A minibinder against a KTSC domain-containing protein

The starting design was a 67-residue, three-helix minibinder that laid its second helix across a KTSC domain-containing protein from Betaproteobacteria, with the other helices touching on either side. All structures and outcomes here are a structural model's predictions, plausible but untested by experiment.

Target sequence: MEQRPLRGGTLRAGAYDAREQRLELTFTDHSVRVFKGVPHEVWQRLLSAANPGAYFDDRIADEYPSQRGSPRASADARAKLDDLFGGPAAGED

Starting design: SLSLEEKRFIRSAIREAERRAKRKAGGDEEFPKRVVDDVYVMINIFLNGNMSFKEFKEYIDEILGEL

Predicted structure:
């Protein structure tokens, strides 16, 4: 799963799983939307767009089925932080 | 590969996010939980090498300001 910051419109971050063709977008209001059937090429174009928010509005928002989701990227970070700090960072005091 | 400063900032960001979320949890728990999840999303992007430390700190400051 590839994860990148995004700035443009209401976008904050994206995570893409090519095997599942699953695009997870995090927004500045802290909501998460999961889009399905997203070709890898669309992810690449979103990353390279001069204005990712405009690209999302034009090519993604209404072109792929979507639903609310929980961020997989948060679970990934928690696991990495357990390895890095030897346990939950909040519990180490 | 992480510097001491980077590790300290990450630990501080998590502690502050969870502290603020706990203070607000007496009402709608969904919003504070989403904000904490955003902190972890940005940490993951930084740990993967996909943003600078300066950019990462700016995102964290913005997100914590929501709490």
């Amino acid at each position: 799963m590839e994860q990148r910051p995004l700035r443009g419109g209401t976008l904050r971050a994206g995570a893409y799983d090519a095997r599942e063709q699953r695009l997870e977008l995090t927004f500045t209001d802290h909501s998460v939307r999961v889009f399905k059937g997203v070709p890898h090429e669309v992810w690449q174009r979103l990353l390279s767009a001069a204005n990712p928010g405009a690209y999302f509005d034009d090519r993604i928002a209404d072109e792929y089925p979507s639903q609310r989701g929980s961020p997989r990227a948060s679970a990934d970070a928690r696991a990495k932080l357990d390895d890095l700090f030897g346990g939950p960072a909040a519990g180490e005091d | 590969s992480l510097s001491l400063e980077e590790k300290r900032f990450i630990r501080s960001a998590i502690r502050e996010a969870e502290r603020r979320a706990k203070r607000k949890a007496g009402g709608d728990e969904e919003f504070p939980k989403r904000v904490v999840d955003d902190v972890y999303v940005m940490i993951n992007i930084f740990l993967n090498g996909n943003m600078s430390f300066k950019e990462f700190k700016e995102y964290i400051d913005e997100i914590l300001g929501e709490l």

Binder helix 2 ran from target His30 and Arg12 to the target helix bearing Lys80 and Leu81. Helix 1 met target Phe85, and helix 3 reached target Pro5 and Arg7.

Step 1. Met42Asn and Ile43Leu changed helix 2 residues that rested on target Arg12 and Leu81, respectively. The pair ranked lower than the start. The binder could no longer be placed reliably, so the cause was unclear, though asparagine may have been too short and polar to replace methionine.

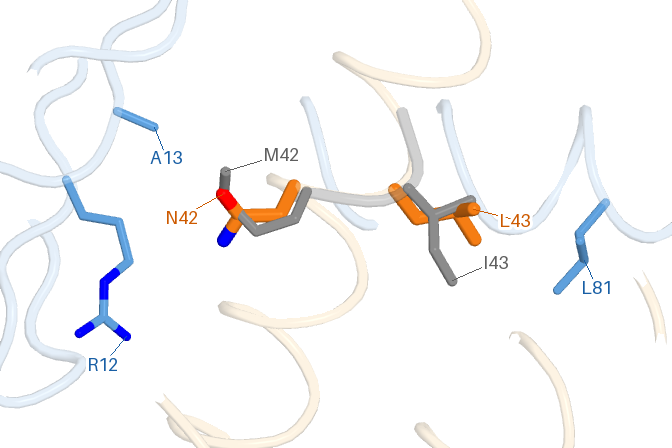
Met42Asn and Ile43Leu near target Arg12 and Leu81, with old side chains gray, new ones orange and target residues blue. Here and below, any dashes link polar atoms that lie close in one sampled model; the text goes by what most predictions agree on, which may be fewer bonds.

Step 2. Glu18Asp altered a helix 1 position with no stable target contact, while Asp38Ala replaced a helix 2 residue that salt-bridged target Arg12 and hydrogen-bonded to His30. The ranking hardly moved, and the start remained the current lead. Ala38 only grazed those partners; a new hydrogen bond from binder Asn50 to target Arg4 may have compensated.

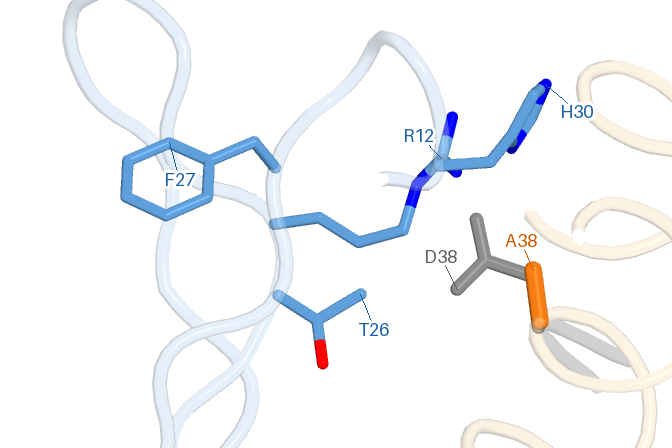
Asp38Ala beside target Arg12 and His30.

Step 3. Ile10Thr and Arg11Ile swapped helix 1 residues lying against target Phe85. The calculation was indifferent, and neither was kept. Thr10 merely brushed target Leu81, but Ile11 still met Phe85 and binder Ile14 reached Leu81, perhaps preserving the nonpolar cover.

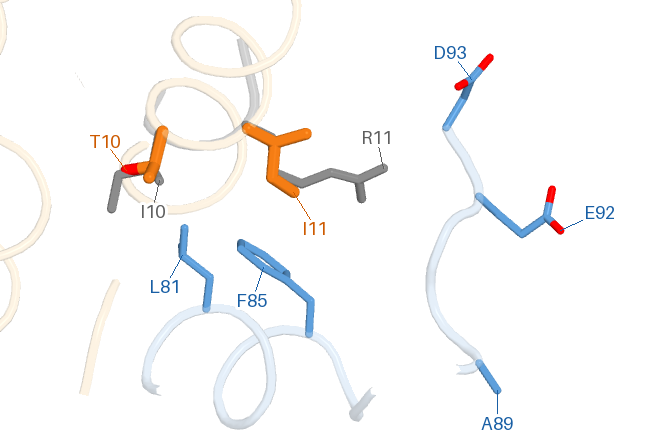
Ile10Thr and Arg11Ile with target Leu81 and Phe85.

Step 4. Arg34Met in helix 2 came with Glu66Asp in helix 3. Both old residues touched target His30, and Arg34 also sat near target Arg68. The result was a large predicted gain, making this the current lead. Met34 lay against target His30 and Ser31, while Asp66 added a hydrogen bond to His30. Relief of repulsion between the arginines probably helped, although neither swap was tested alone.

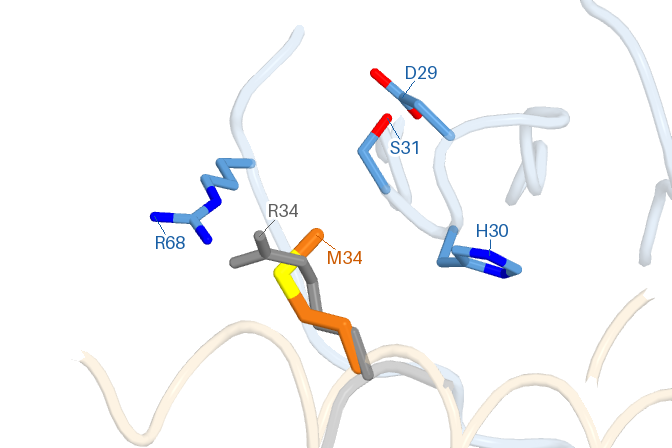
Arg34Met among target His30, Ser31 and Arg68.

Step 5. Arg11Leu changed a contact with target Phe85, and Lys54Glu reversed a helix 3 charge with no lasting target partner. The design ranked level with the current lead and was set aside. Leu11 kept the Phe85 contact while binder Ile10 lost it, suggesting that this patch had no particular need for arginine.

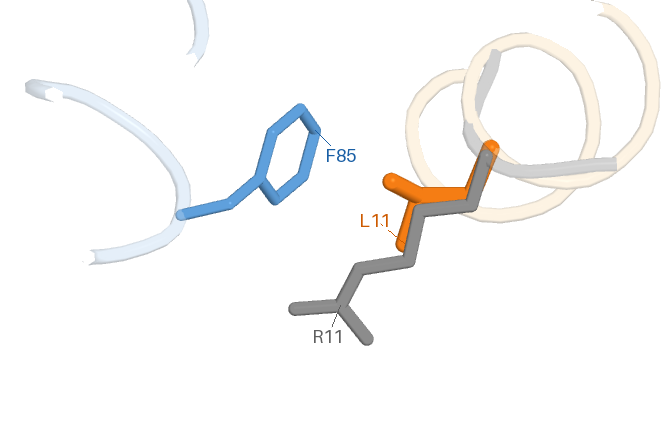
Arg11Leu next to target Phe85.

Step 6. In helix 2, Glu30Lys replaced the salt-bridge partner of target Arg68, and Phe31Ile replaced a ring resting on target His30. The modelled interface deteriorated. Neither new residue held on to the target, so lost ring packing, the charge reversal or both could have been responsible.

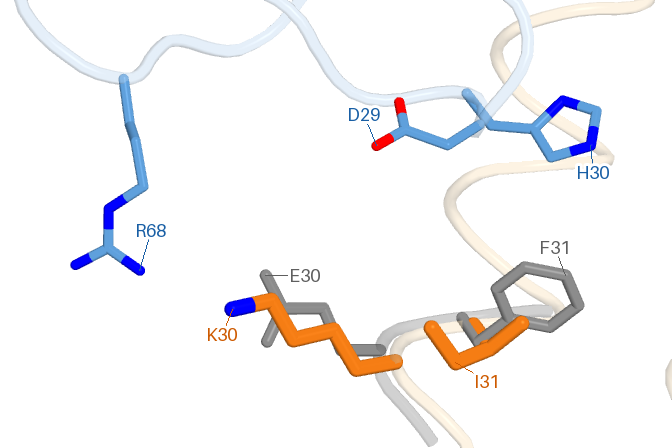
Glu30Lys and Phe31Ile with target His30 and Arg68.

Step 7. Arg11Met and Val35Phe altered residues touching target Phe85 and, from helix 2, target His30. The calculation disfavored them. Both contacts survived, but binder Ile10 left Phe85 and binder Ile63 left His30. The bulkier Phe35 may have crowded its neighbors.

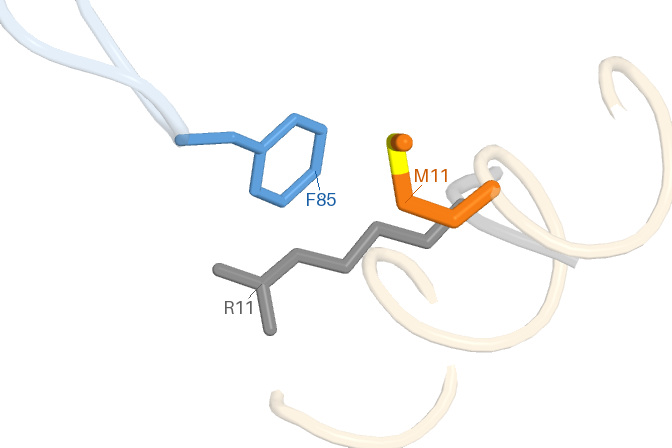
Arg11Met beside target Phe85.

Step 8. Leu47Lys changed a helix 2 residue lying on target Lys80 and Leu81, and Ile63Val shortened a helix 3 residue lying on target Arg12 and His30. This brought a predicted loss. Lys47 shifted to target Leu84, and Val63 scarcely reached its partners. A positive charge near Lys80 and thinner packing were both plausible causes.

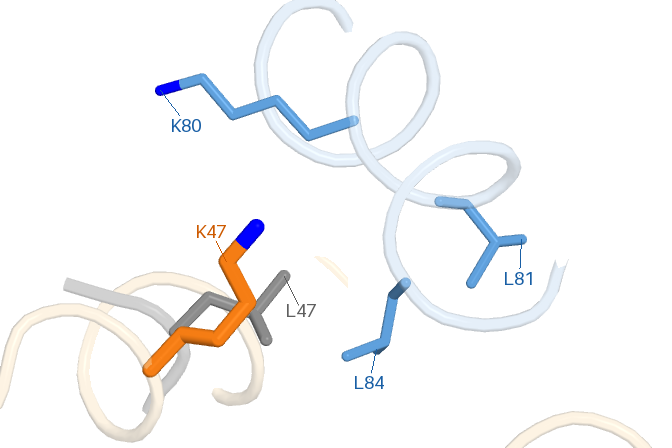
Leu47Lys with target Lys80, Leu81 and Leu84.

Step 9. Asp37Leu was paired with Tyr59Ala. Asp37, in helix 2, had touched target Pro71, hydrogen-bonded to Ser74 and salt-bridged Arg78; Tyr59, in helix 3, had covered target Pro5 and Arg7, hydrogen-bonding to the latter. The design ranked far lower. Leu37 met target His30 instead, Ala59 lost touch with the target, and the binder shifted, probably because both sites had helped hold it in position.

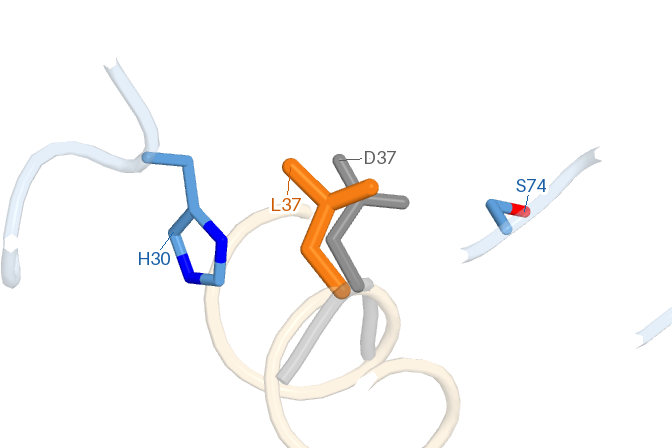
Asp37Leu near target His30 and Ser74, with the old binder laid onto the new pose.

Step 10. Val41Thr put a hydroxyl where helix 2 met target Pro71 and Ala73, and Tyr59Ile removed the ring over target Pro5 and Arg7. The pair was disfavored by the calculation. Both new side chains made only glancing contact, suggesting that threonine was too polar for its site, isoleucine too short, or both.

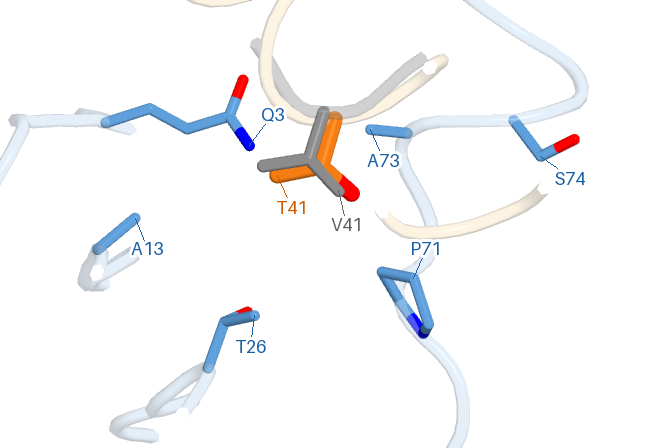
Val41Thr among target Gln3, Thr26, Pro71 and Ala73.

Step 11. Val35His and Ile63Leu changed residues that both touched target His30, with Ile63 also on Arg12. A large predicted loss followed. No dependable binding arrangement emerged, leaving no contacts to explain it; the area around His30 may have been sensitive to side-chain shape.

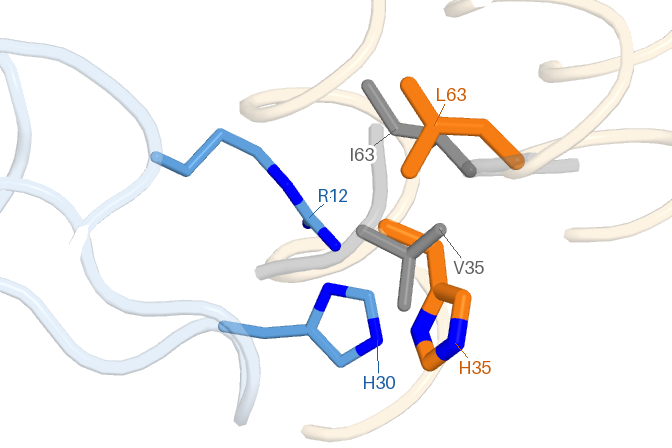
Val35His and Ile63Leu near target Arg12 and His30.

Step 12. Glu30Val removed the acid paired with target Arg68, while Val41Glu introduced one where valine had met target Pro71 and Ala73. The modelled interface deteriorated sharply. The binder's placement became uncertain, possibly because burying a charge against those nonpolar residues was costly.

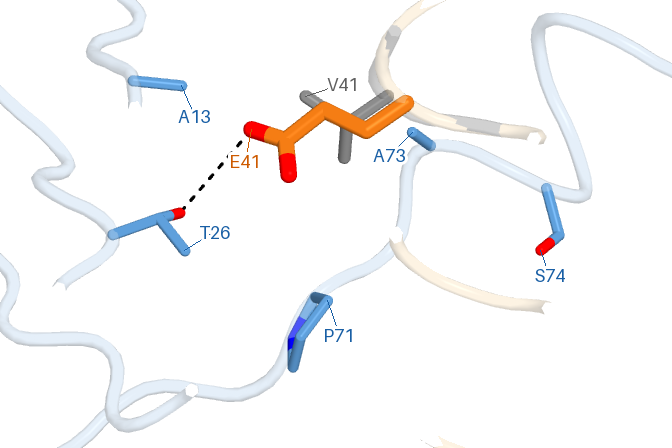
Val41Glu with target Pro71, Ala73 and Ser74.

Step 13. Met42Tyr and Ile63Val swapped residues that leaned on target Arg12 and, for Ile63, His30. The variant ranked lower than the current lead. Tyr42 lay on Arg12 and hydrogen-bonded to its backbone, and Arg12 traded a salt bridge with binder Glu62 for one with Asp66. Val63 again fell short of its partners, which may have outweighed the new bond.

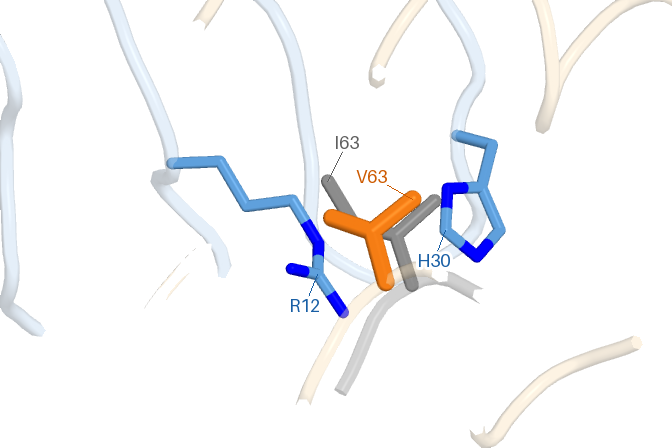
Ile63Val beside target Arg12 and His30.

Step 14. Asn50Thr changed a loop residue hydrogen-bonded to target Arg4 and the Gln3 backbone, and Tyr59Gln replaced the ring on target Pro5 and Arg7. The calculation strongly disfavored the combination. Thr50 still bonded to both partners but no longer lay against Arg4, and Gln59 retained only Pro5. Reduced packing may have let the binder shift, since distant contacts with target His30 and Ser31 also changed.

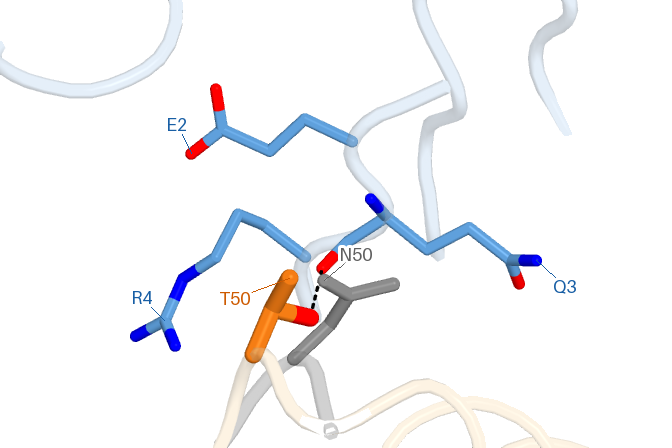
Asn50Thr near target Gln3 and Arg4, with the old binder laid onto the new pose.

Step 15. Met34Ile altered the contact with target His30 and Ser31, and Tyr59Asp the contact with target Pro5 and Arg7. The outcome was a predicted loss. Ile34 kept only His30, while Asp59 formed a salt bridge with Arg7 but left Pro5. The new charge pair apparently could not make up for the lost packing.

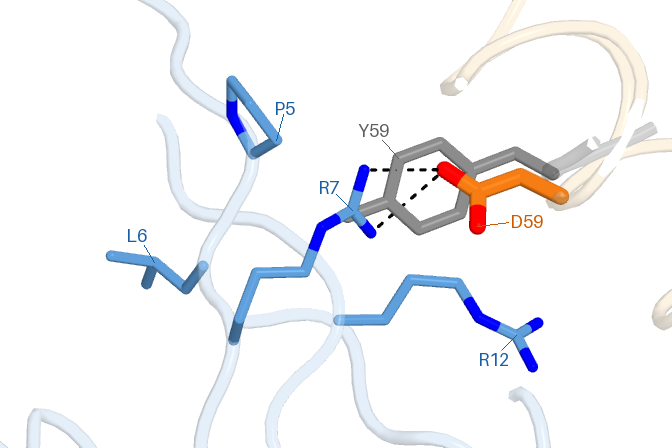
Tyr59Asp with target Pro5, Arg7 and Arg12.

Step 16. Asn48His replaced a helix 2 residue hydrogen-bonded to target Lys80, and Tyr59Phe took the hydroxyl off the ring on target Pro5 and Arg7. The modelled interface improved greatly, and this became the current lead. His48 kept the Lys80 bond; Phe59 gave up the Arg7 hydrogen bond but lay against Pro5, Arg7 and Arg12. Binder Asn44 gained a bond to the target Ala73 backbone, while binder Glu30 and Asp66 lost their bonds to Arg68 and His30. A purely nonpolar ring may have seated better, but the credit could not be divided between the swaps.

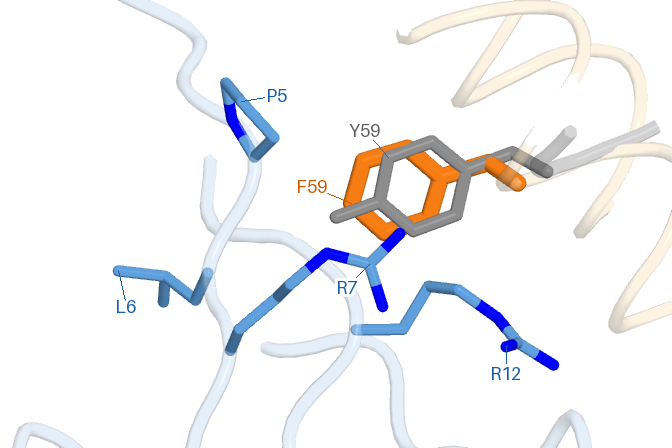
Tyr59Phe with target Pro5, Arg7 and Arg12.

Step 17. Lys7Tyr changed a helix 1 residue on target Phe85, and Met34Leu the residue on target His30 and Ser31. The design ranked far below the current lead. Tyr7 still met Phe85, but Leu34 only skimmed His30, and binder Leu47 left target Lys80. As in step 15, a branched side chain may have lacked methionine's reach, though Tyr7 could also have contributed.

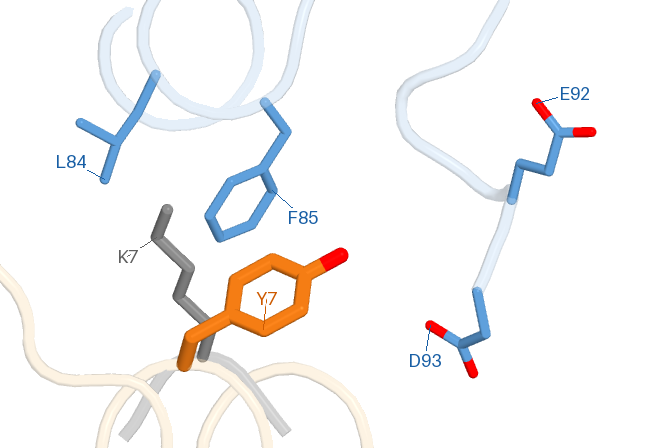
Lys7Tyr near target Leu84 and Phe85.

The best design overall came from step 16 and carried Arg34Met, Asn48His, Tyr59Phe and Glu66Asp. It ranked far higher than the start, with a confidently predicted interface.

Final design: SLSLEEKRFIRSAIREAERRAKRKAGGDEEFPKMVVDDVYVMINIFLHGNMSFKEFKEFIDEILGDL

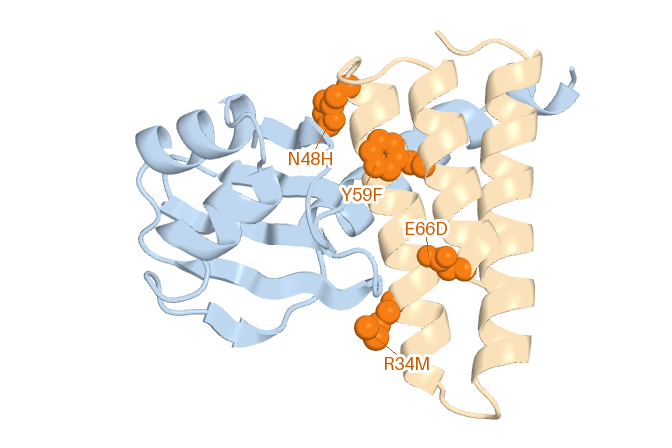
The whole final complex, with the target pale blue, the binder pale orange and side chains that differ from the start as orange spheres.

The predictions favored a binder whose helix 2 carried most of the interface. Around target His30, they preferred aromatic Phe31, flexible and uncharged Met34, and small Val35, supported by Ile63 from helix 3. Further along, they favored nonpolar Val41 on target Pro71 and Ala73, Met42 on Arg12, and Leu47 on Lys80 and Leu81. Polar links ran from binder Asp37 to target Ser74 and Arg78, His48 to Lys80, and Asn50 to Gln3 and Arg4. Binder Tyr40 and Asn44 made broad contacts but were never varied. At binder position 59, an aromatic ring over target Pro5 and Arg7 appeared to matter more than a polar bond, whereas position 11 tolerated isoleucine or leucine against target Phe85.

Because swaps came in pairs, each preference remained an inference. On that basis, the predictions argued against positive charge near target Arg68 or Lys80, polar side chains at binder position 41, branching at 34, extra bulk at 35, a shorter or reshaped side chain at 63, and loss of the ring at 59.